# Minibinder design against cysteine dioxygenase

The target was cysteine dioxygenase from a Desulfobacterales bacterium, possibly a single domain of it.

Target sequence: MIIRKPRTYMGHPNQEHIRIFLRELFSIPDPEKIAQKTVSFLSDHPVPLSDFPPFAPLYSRTILYRAENHYEAMAARWSKDAISVIHGHPMFAFYYLLEGELSVECFEKSGNKAVRTDTRIYKPGQYFSMLGIPDTFDNGIHRVSAKKESLSIHIYSDDAMKGQIFTI

Starting binder: MKVEIESLNLTPAERAILERLKATAKEFNLNLTAEVGPGGIVFRYTAKDPDVDLQIDVVLPVPPGRKLPSEAALRAAR

Here is the predicted structure of the unmutated complex.
Amino acid sequence: MIIRKPRTYMGHPNQEHIRIFLRELFSIPDPEKIAQKTVSFLSDHPVPLSDFPPFAPLYSRTILYRAENHYEAMAARWSKDAISVIHGHPMFAFYYLLEGELSVECFEKSGNKAVRTDTRIYKPGQYFSMLGIPDTFDNGIHRVSAKKESLSIHIYSDDAMKGQIFTI
Amino acid sequence: MKVEIESLNLTPAERAILERLKATAKEFNLNLTAEVGPGGIVFRYTAKDPDVDLQIDVVLPVPPGRKLPSEAALRAAR
């Protein structure tokens, strides 16, 4: 009989380094430099996919750090073929692919609808960063799907769950 | 809107997913809650220790027009 002990995602050693980094990064956030600093950090301190729970056929979002100024960071673990809704973001959005492959459909707002304008494929080491309009949640409208099991790191200037939801 | 998990109107496939989410909550000793929004259901894990800042969200997309929570739960709440 194999006895497995409960795991906590907050106490995992690999997450402590990134949590310390994020606390410092968000203490005085500079949206123009967040992407550069985060890419540099993740190149040196990769976070393993196994630290995060799988939820086939869905994806999960594990909060890594939330600051009082509302900046937050999370790890998204995507089962193969998992797909998000079409959604917007707060003013600043960043995501970096650590493992796997993501297909990202990009949209422009047309009233309450979204019109697809592009599709981009992300491979490990590639990232996206944008600085949109403050106090809005329809920036960087996209739908993400995983071409294979994937892990991405996301940073937002506010609660990502406030992102406006769109339909085609 | 925060909802009681047992009141959700889920397909058998979605119910199977929920059972795995509950098993994970038990394995890691986490709270599991649900919120219904325009994109579907967000299941949220949090730590039982209030000093531990842990949050894991799992989004279950639900087709537009499906009533969540169930009709039976809505009638019982009246």

All structures and binding outcomes here were computed, and none was measured in an assay.

## p.Gln55Phe and p.Asp57Ala

This variant was predicted to bind much more weakly than the baseline, the best design so far, which here was the starting binder. Both positions lay on the binder's third strand, where Gln55 and Asp57 formed backbone hydrogen bonds with target Ile63 and Arg61. Gln55 also hydrogen-bonded to target Arg66. The variant could not be placed reliably, perhaps because nonpolar side chains suited these arginines poorly.

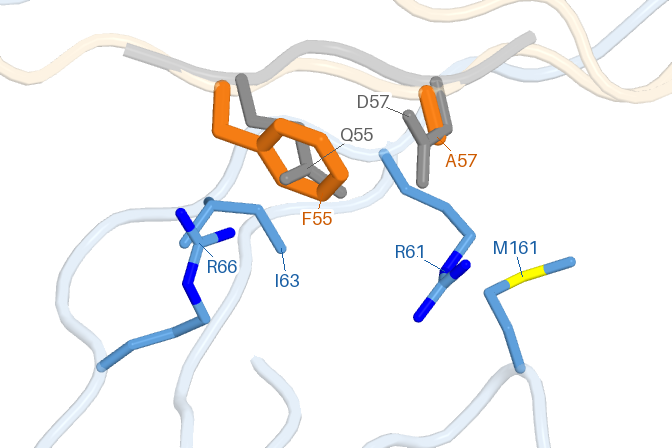
p.Gln55Phe and p.Asp57Ala on the baseline pose near target Arg61, Ile63 and Arg66, with old side chains gray, new ones orange and target residues blue. Here and below, any dashes link polar atoms that lie close in one sampled model; the text counts only contacts that most of the models share.

## p.Glu27Pro

Predicted binding was much weaker with p.Glu27Pro. Neither residue made steady contact with the target from this position in the binder's first helix. Proline cannot donate a backbone hydrogen bond, so it may have distorted the helix.

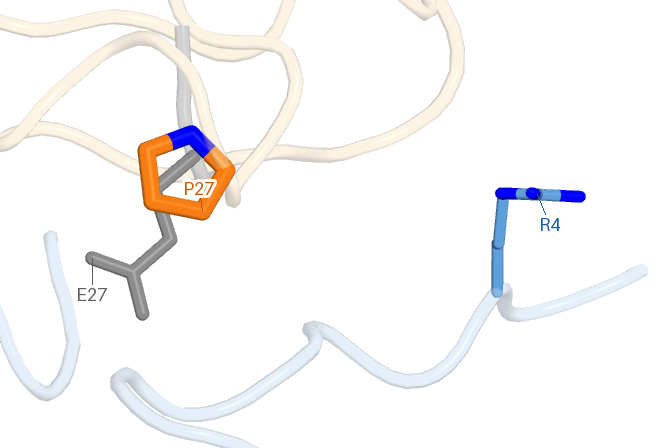
p.Glu27Pro with target Arg4.

## p.Glu27Pro and p.Val52Gly

Together, these mutations were also predicted to bind much more weakly. Binder Val52, in a loop, had only grazed target Met10, and the variant had no dependable placement. The proline had been damaging alone, so the glycine's effect remained unknown.

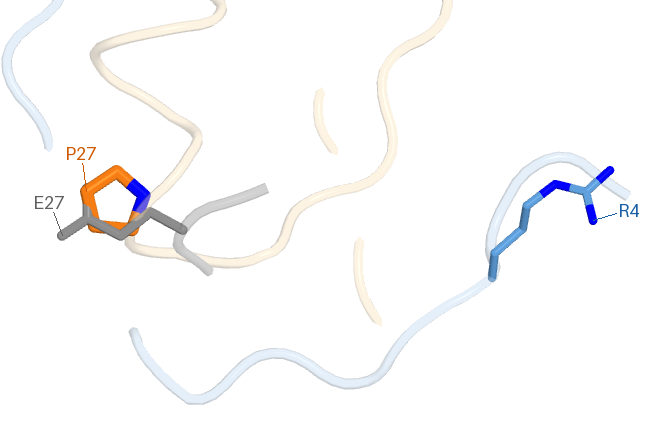
p.Glu27Pro, from the double variant, with target Arg4.

## p.Asp53Ser and p.Gln55Trp

This pair was predicted to bind far more weakly, and its position on the target was uncertain. Binder loop residue Asp53 had merely brushed target Arg19. A bulky tryptophan may have been a poor substitute for Gln55 beside target Arg66, although neither mutation was tried alone.

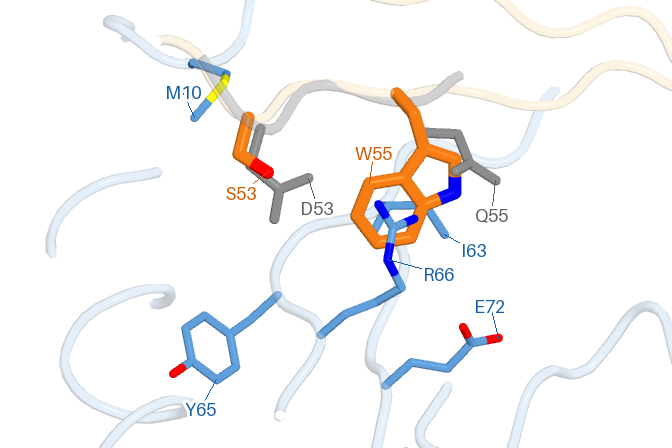
p.Asp53Ser and p.Gln55Trp on the baseline pose, with target Met10, Ile63 and Arg66.

## p.Gln55Glu and p.Val59Glu

The variant with both glutamates was predicted to bind more tightly and became the baseline. Binder Glu55 kept the backbone bond and packing with target Ile63, and turned the hydrogen bond to Arg66 into a salt bridge. Binder Val59 had simply rested against target Tyr59. Glu59 kept that contact, hydrogen-bonded to the tyrosine, and lay along target Arg61 in a salt bridge. Charge complementarity probably helped, but the credit could not be divided.

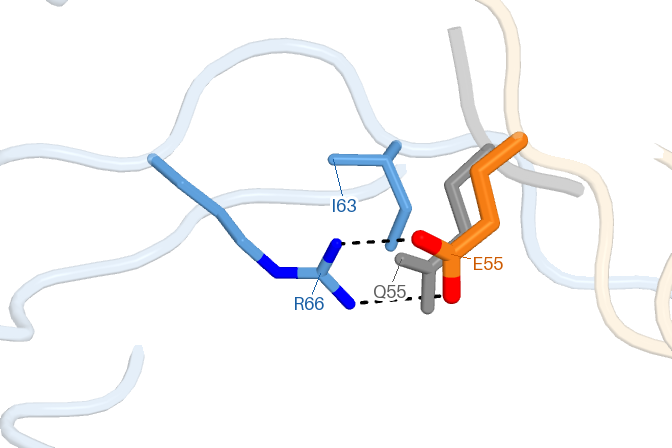
p.Gln55Glu with target Ile63 and Arg66.

## p.Glu59Leu and p.Leu60Ile

These third-strand mutations were predicted to weaken binding greatly, and no reliable complex emerged. Leucine could not reproduce binder Glu59's polar bonds to target Tyr59 and Arg61. The β-branched isoleucine might also have fitted target Leu58 less well than binder Leu60 had.

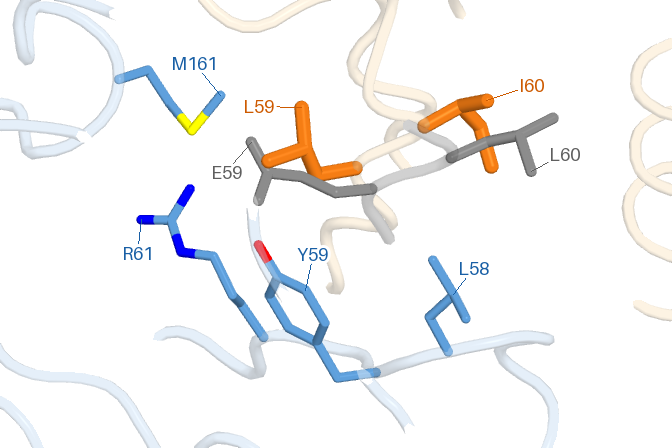
p.Glu59Leu and p.Leu60Ile with target Leu58, Tyr59 and Arg61.

## p.Leu60Gln

On its own, p.Leu60Gln was predicted to bind much more weakly. The glutamine still touched target Leu58, as the leucine had. Its polar amide was presumably a poor partner for that hydrophobic side chain.

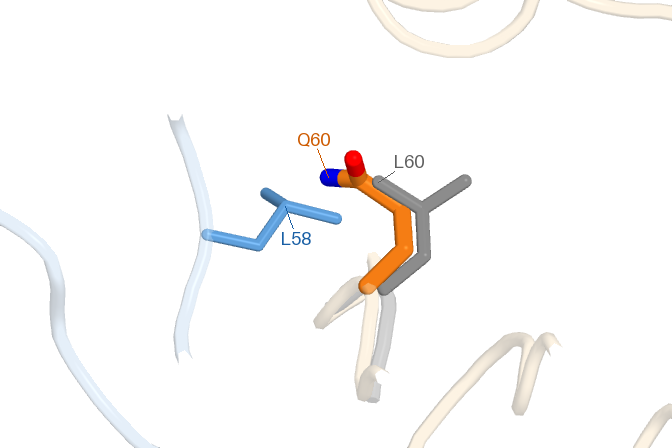
p.Leu60Gln with target Leu58.

## p.Val42Lys and p.Val52Ile

Weaker binding was predicted for this pair. On the binder's second strand, Lys42 retained valine's contact with target Met161 but brought a charge to a nonpolar partner. Binder Val52, which in this baseline lay against target Met10, gave way to an isoleucine that only skimmed Gly11. Binder Glu59 also stopped packing against target Tyr59. Either mutation could have been responsible.

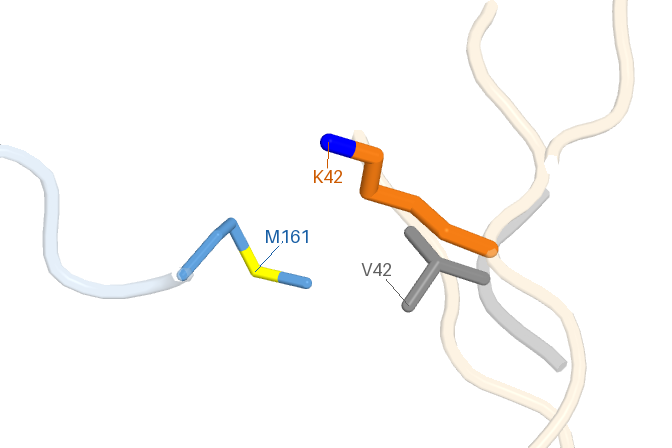
p.Val42Lys with target Met161.

## p.Glu55Phe

The p.Glu55Phe variant was predicted to bind far more weakly. Phenylalanine preserved the backbone bond and packing with target Ile63 but lost the salt bridge to Arg66. Binder Ile56 and Glu59 also lost packing with target Pro53 and Tyr59, respectively. As with the earlier aromatics here, a ring seemed unable to replace a polar partner for the arginine.

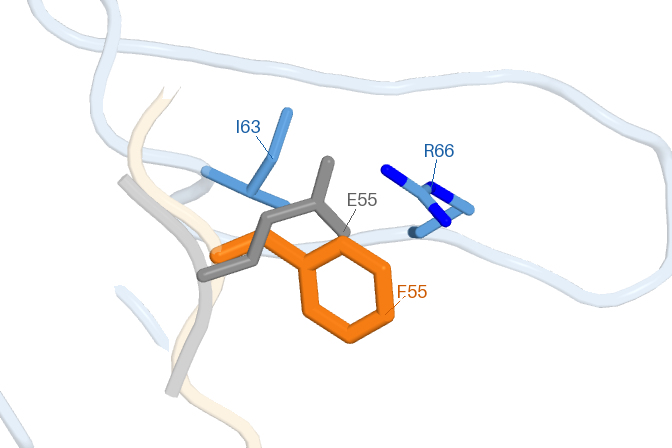
p.Glu55Phe with target Ile63 and Arg66.

## p.Leu21Phe

With p.Leu21Phe, the binder was predicted to bind much more weakly. Leu21 in its first helix had sat against target Phe55, whereas the larger ring met Ala56 and Pro57. Binder Ile17 and Val58 lost target Leu58, and binder Arg20 lost its hydrogen bond to the backbone of target Ala56. New contacts from binder Val58 to target Ala56 and binder Pro61 to target Leu58 apparently did not compensate, suggesting little room for extra bulk.

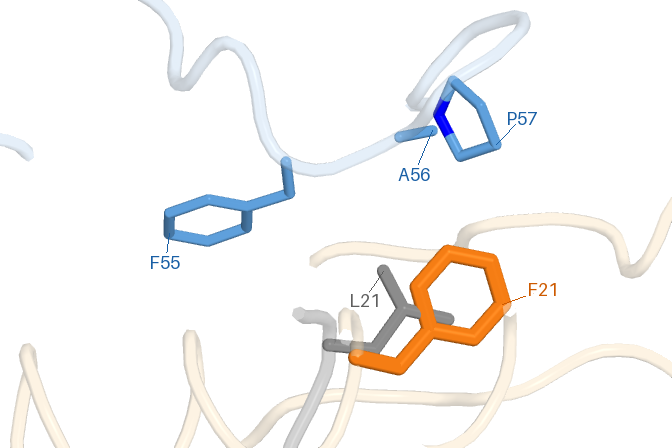
p.Leu21Phe with target Phe55, Ala56 and Pro57.

## p.Tyr45Leu and p.Val58Ala

This combination was predicted to bind far more weakly. Binder Tyr45, on the second strand, had touched target Phe55, but leucine made no steady contact. On the third strand, Val58 had reached target Phe55, Leu58 and Ser60, while alanine kept only Phe55. The binder shifted, separating its Thr24 from target Phe55 and its Ile56 from target Tyr9. The smaller side chains probably left this hydrophobic patch underfilled.

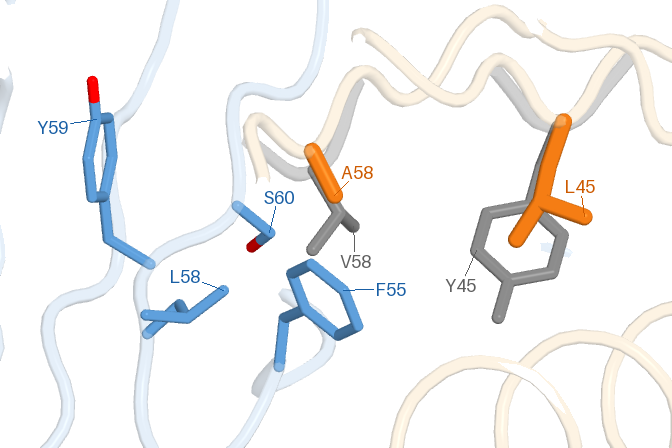
p.Tyr45Leu and p.Val58Ala with target Phe55, Leu58 and Ser60.

## p.Glu27Ile and p.Tyr45Asn

Much weaker binding was predicted here, with no trustworthy placement of the binder. In this baseline, binder Glu27 formed a salt bridge with target Arg7, which isoleucine could not make. Asparagine removed the ring that had met target Phe55. Either loss could have mattered.

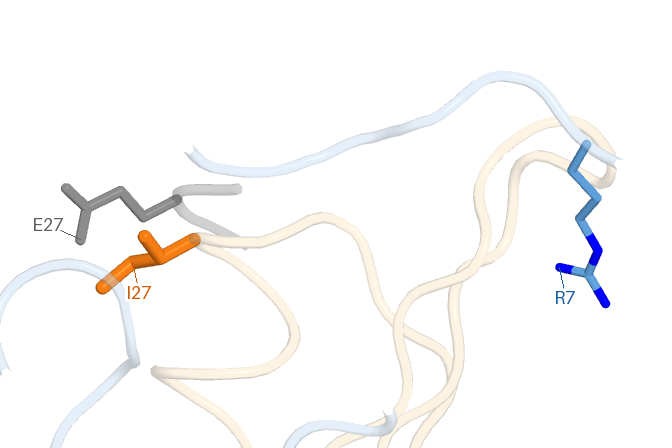
p.Glu27Ile with target Arg7.

## p.Asp57Glu and p.Leu60Ala

This variant was predicted to bind much more weakly and could not be positioned with confidence. Binder Asp57 had bonded to target Arg61 through the backbone, which glutamate could in principle also do. Alanine removed most of the side chain that met target Leu58. Given p.Leu60Gln, that was the likelier cause, though it was not isolated.

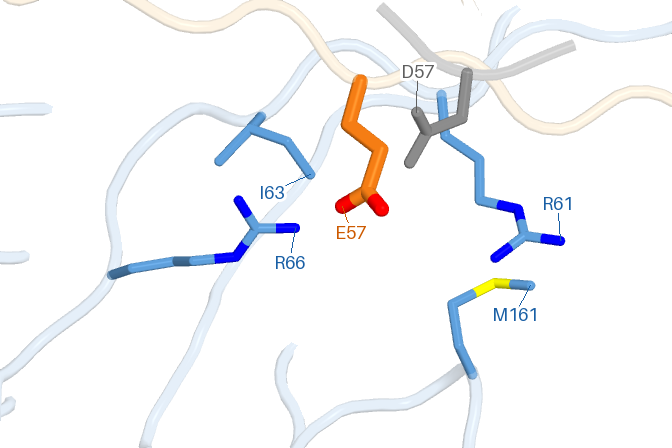
p.Asp57Glu on the baseline pose, with target Arg61, Ile63 and Arg66.

## p.Thr24Phe

The p.Thr24Phe variant was predicted to bind more tightly and was carried forward. Thr24, in the binder's first helix, had reached only target Phe55. Phenylalanine kept that contact and added target Tyr9 and Pro53. Its ring probably filled space among these cyclic side chains that the small, polar threonine had left open.

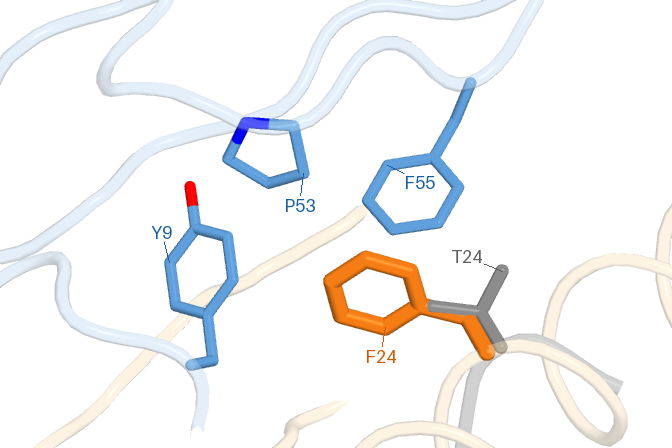
p.Thr24Phe with target Tyr9, Pro53 and Phe55.

## p.Gly40Arg and p.Pro61Val

Tighter binding was predicted for this pair, which became the baseline. Gly40, on the binder's second strand, had made no steady contact. Arginine lay against target Val85, Met161 and Ile165, despite bringing its charge near target Arg61. Binder Val61 kept proline's contact with target Val85 and added Ser84.

Binder Glu59 gained a hydrogen bond to the backbone of target Val85, and binder Ile56 reached target Phe55, while binder Val58 lost target Ser60. Broader packing may have outweighed the repulsion, but neither mutation was tested alone.

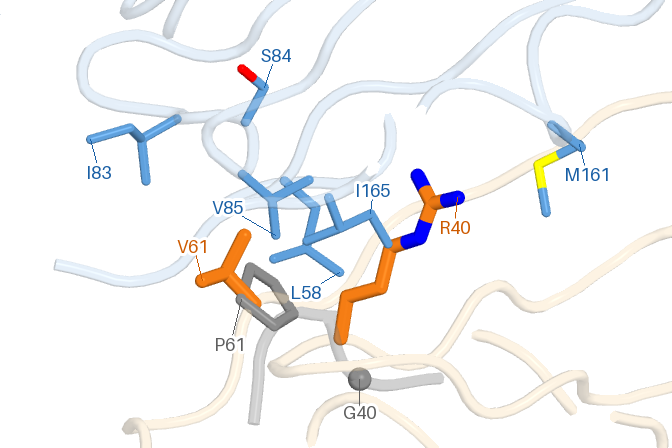
p.Gly40Arg and p.Pro61Val with target Ser84, Val85, Met161 and Ile165.

## p.Tyr45Phe

The p.Tyr45Phe variant was predicted to bind about as tightly as the baseline and was not kept. Both rings contacted target Phe55, although binder Ile56 lost that residue and binder Asp57 stopped packing against target Arg61. The hydroxyl appeared dispensable, and the earlier leucine and asparagine variants were consistent with the ring mattering.

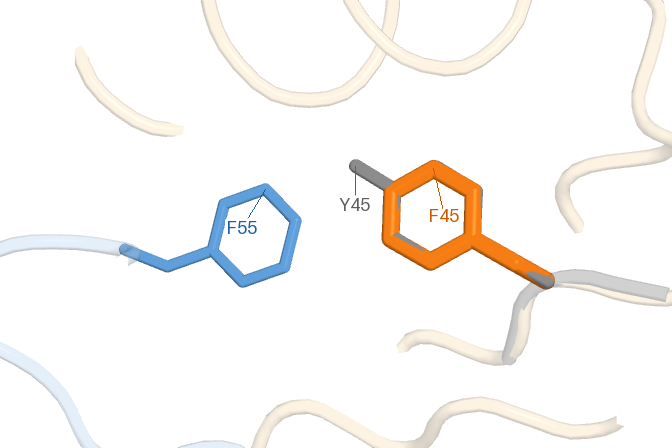
p.Tyr45Phe with target Phe55.

## p.Phe28Leu and p.Asp57His

Predicted binding was essentially unchanged, so the baseline stood. In the binder's first helix, Leu28 touched target Pro6 instead of Arg7 and Tyr9, and binder Ile56 also lost Tyr9. Binder His57 retained aspartate's backbone bond and packing with target Arg61, suggesting that a negative charge was not essential there.

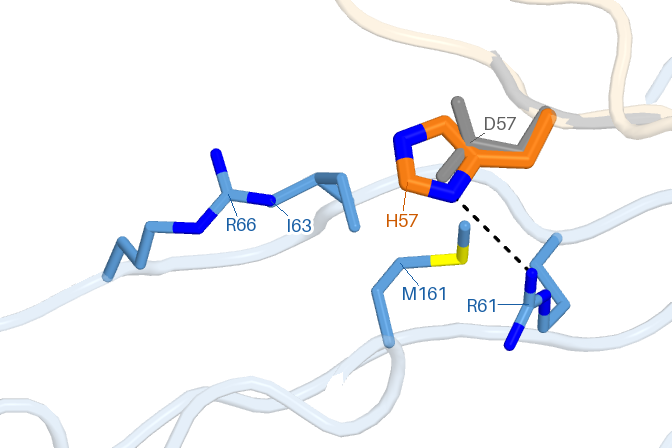
p.Asp57His with target Arg61, Ile63 and Arg66.

## Final design

The best design carried p.Thr24Phe, p.Gly40Arg, p.Gln55Glu, p.Val59Glu and p.Pro61Val. It was predicted to bind much more tightly than the starting binder, with a confidently modelled interface.

Final sequence: MKVEIESLNLTPAERAILERLKAFAKEFNLNLTAEVGPGRIVFRYTAKDPDVDLEIDVELVVPPGRKLPSEAALRAAR

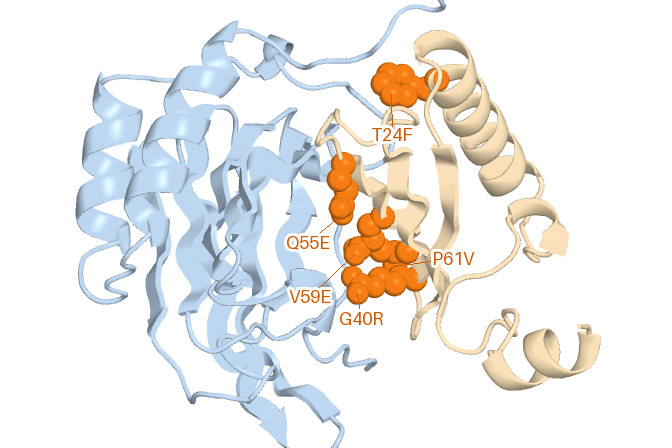
The final complex, with the target pale blue, the binder pale orange and the mutated side chains as orange spheres.

## What the target wanted from a binder

The predictions favored a binder strand paired through the backbone at positions 55 and 57 with target Ile63 and Arg61. Glutamates at binder positions 55 and 59 complemented target Arg66 and Arg61, while position 57 accepted aspartate or histidine.

Around target Tyr9, Pro53, Phe55 and Leu58, they favored closely fitted hydrophobic binder residues: leucine at 21 and 60, phenylalanine at 24, an aromatic ring at 45, isoleucine at 56 and valine at 58. Binder Arg40 and Val61, as a pair, extended the interface across target Ser84, Val85, Met161 and Ile165.

Binder mutations to avoid, by these predictions, were proline at helical position 27, an aromatic at 55, phenylalanine at 21 and glutamine at 60. Smaller side chains at 45, 58 or 60, lysine at 42 and leucine at 59 also looked unfavorable, though each was seen only alongside another mutation.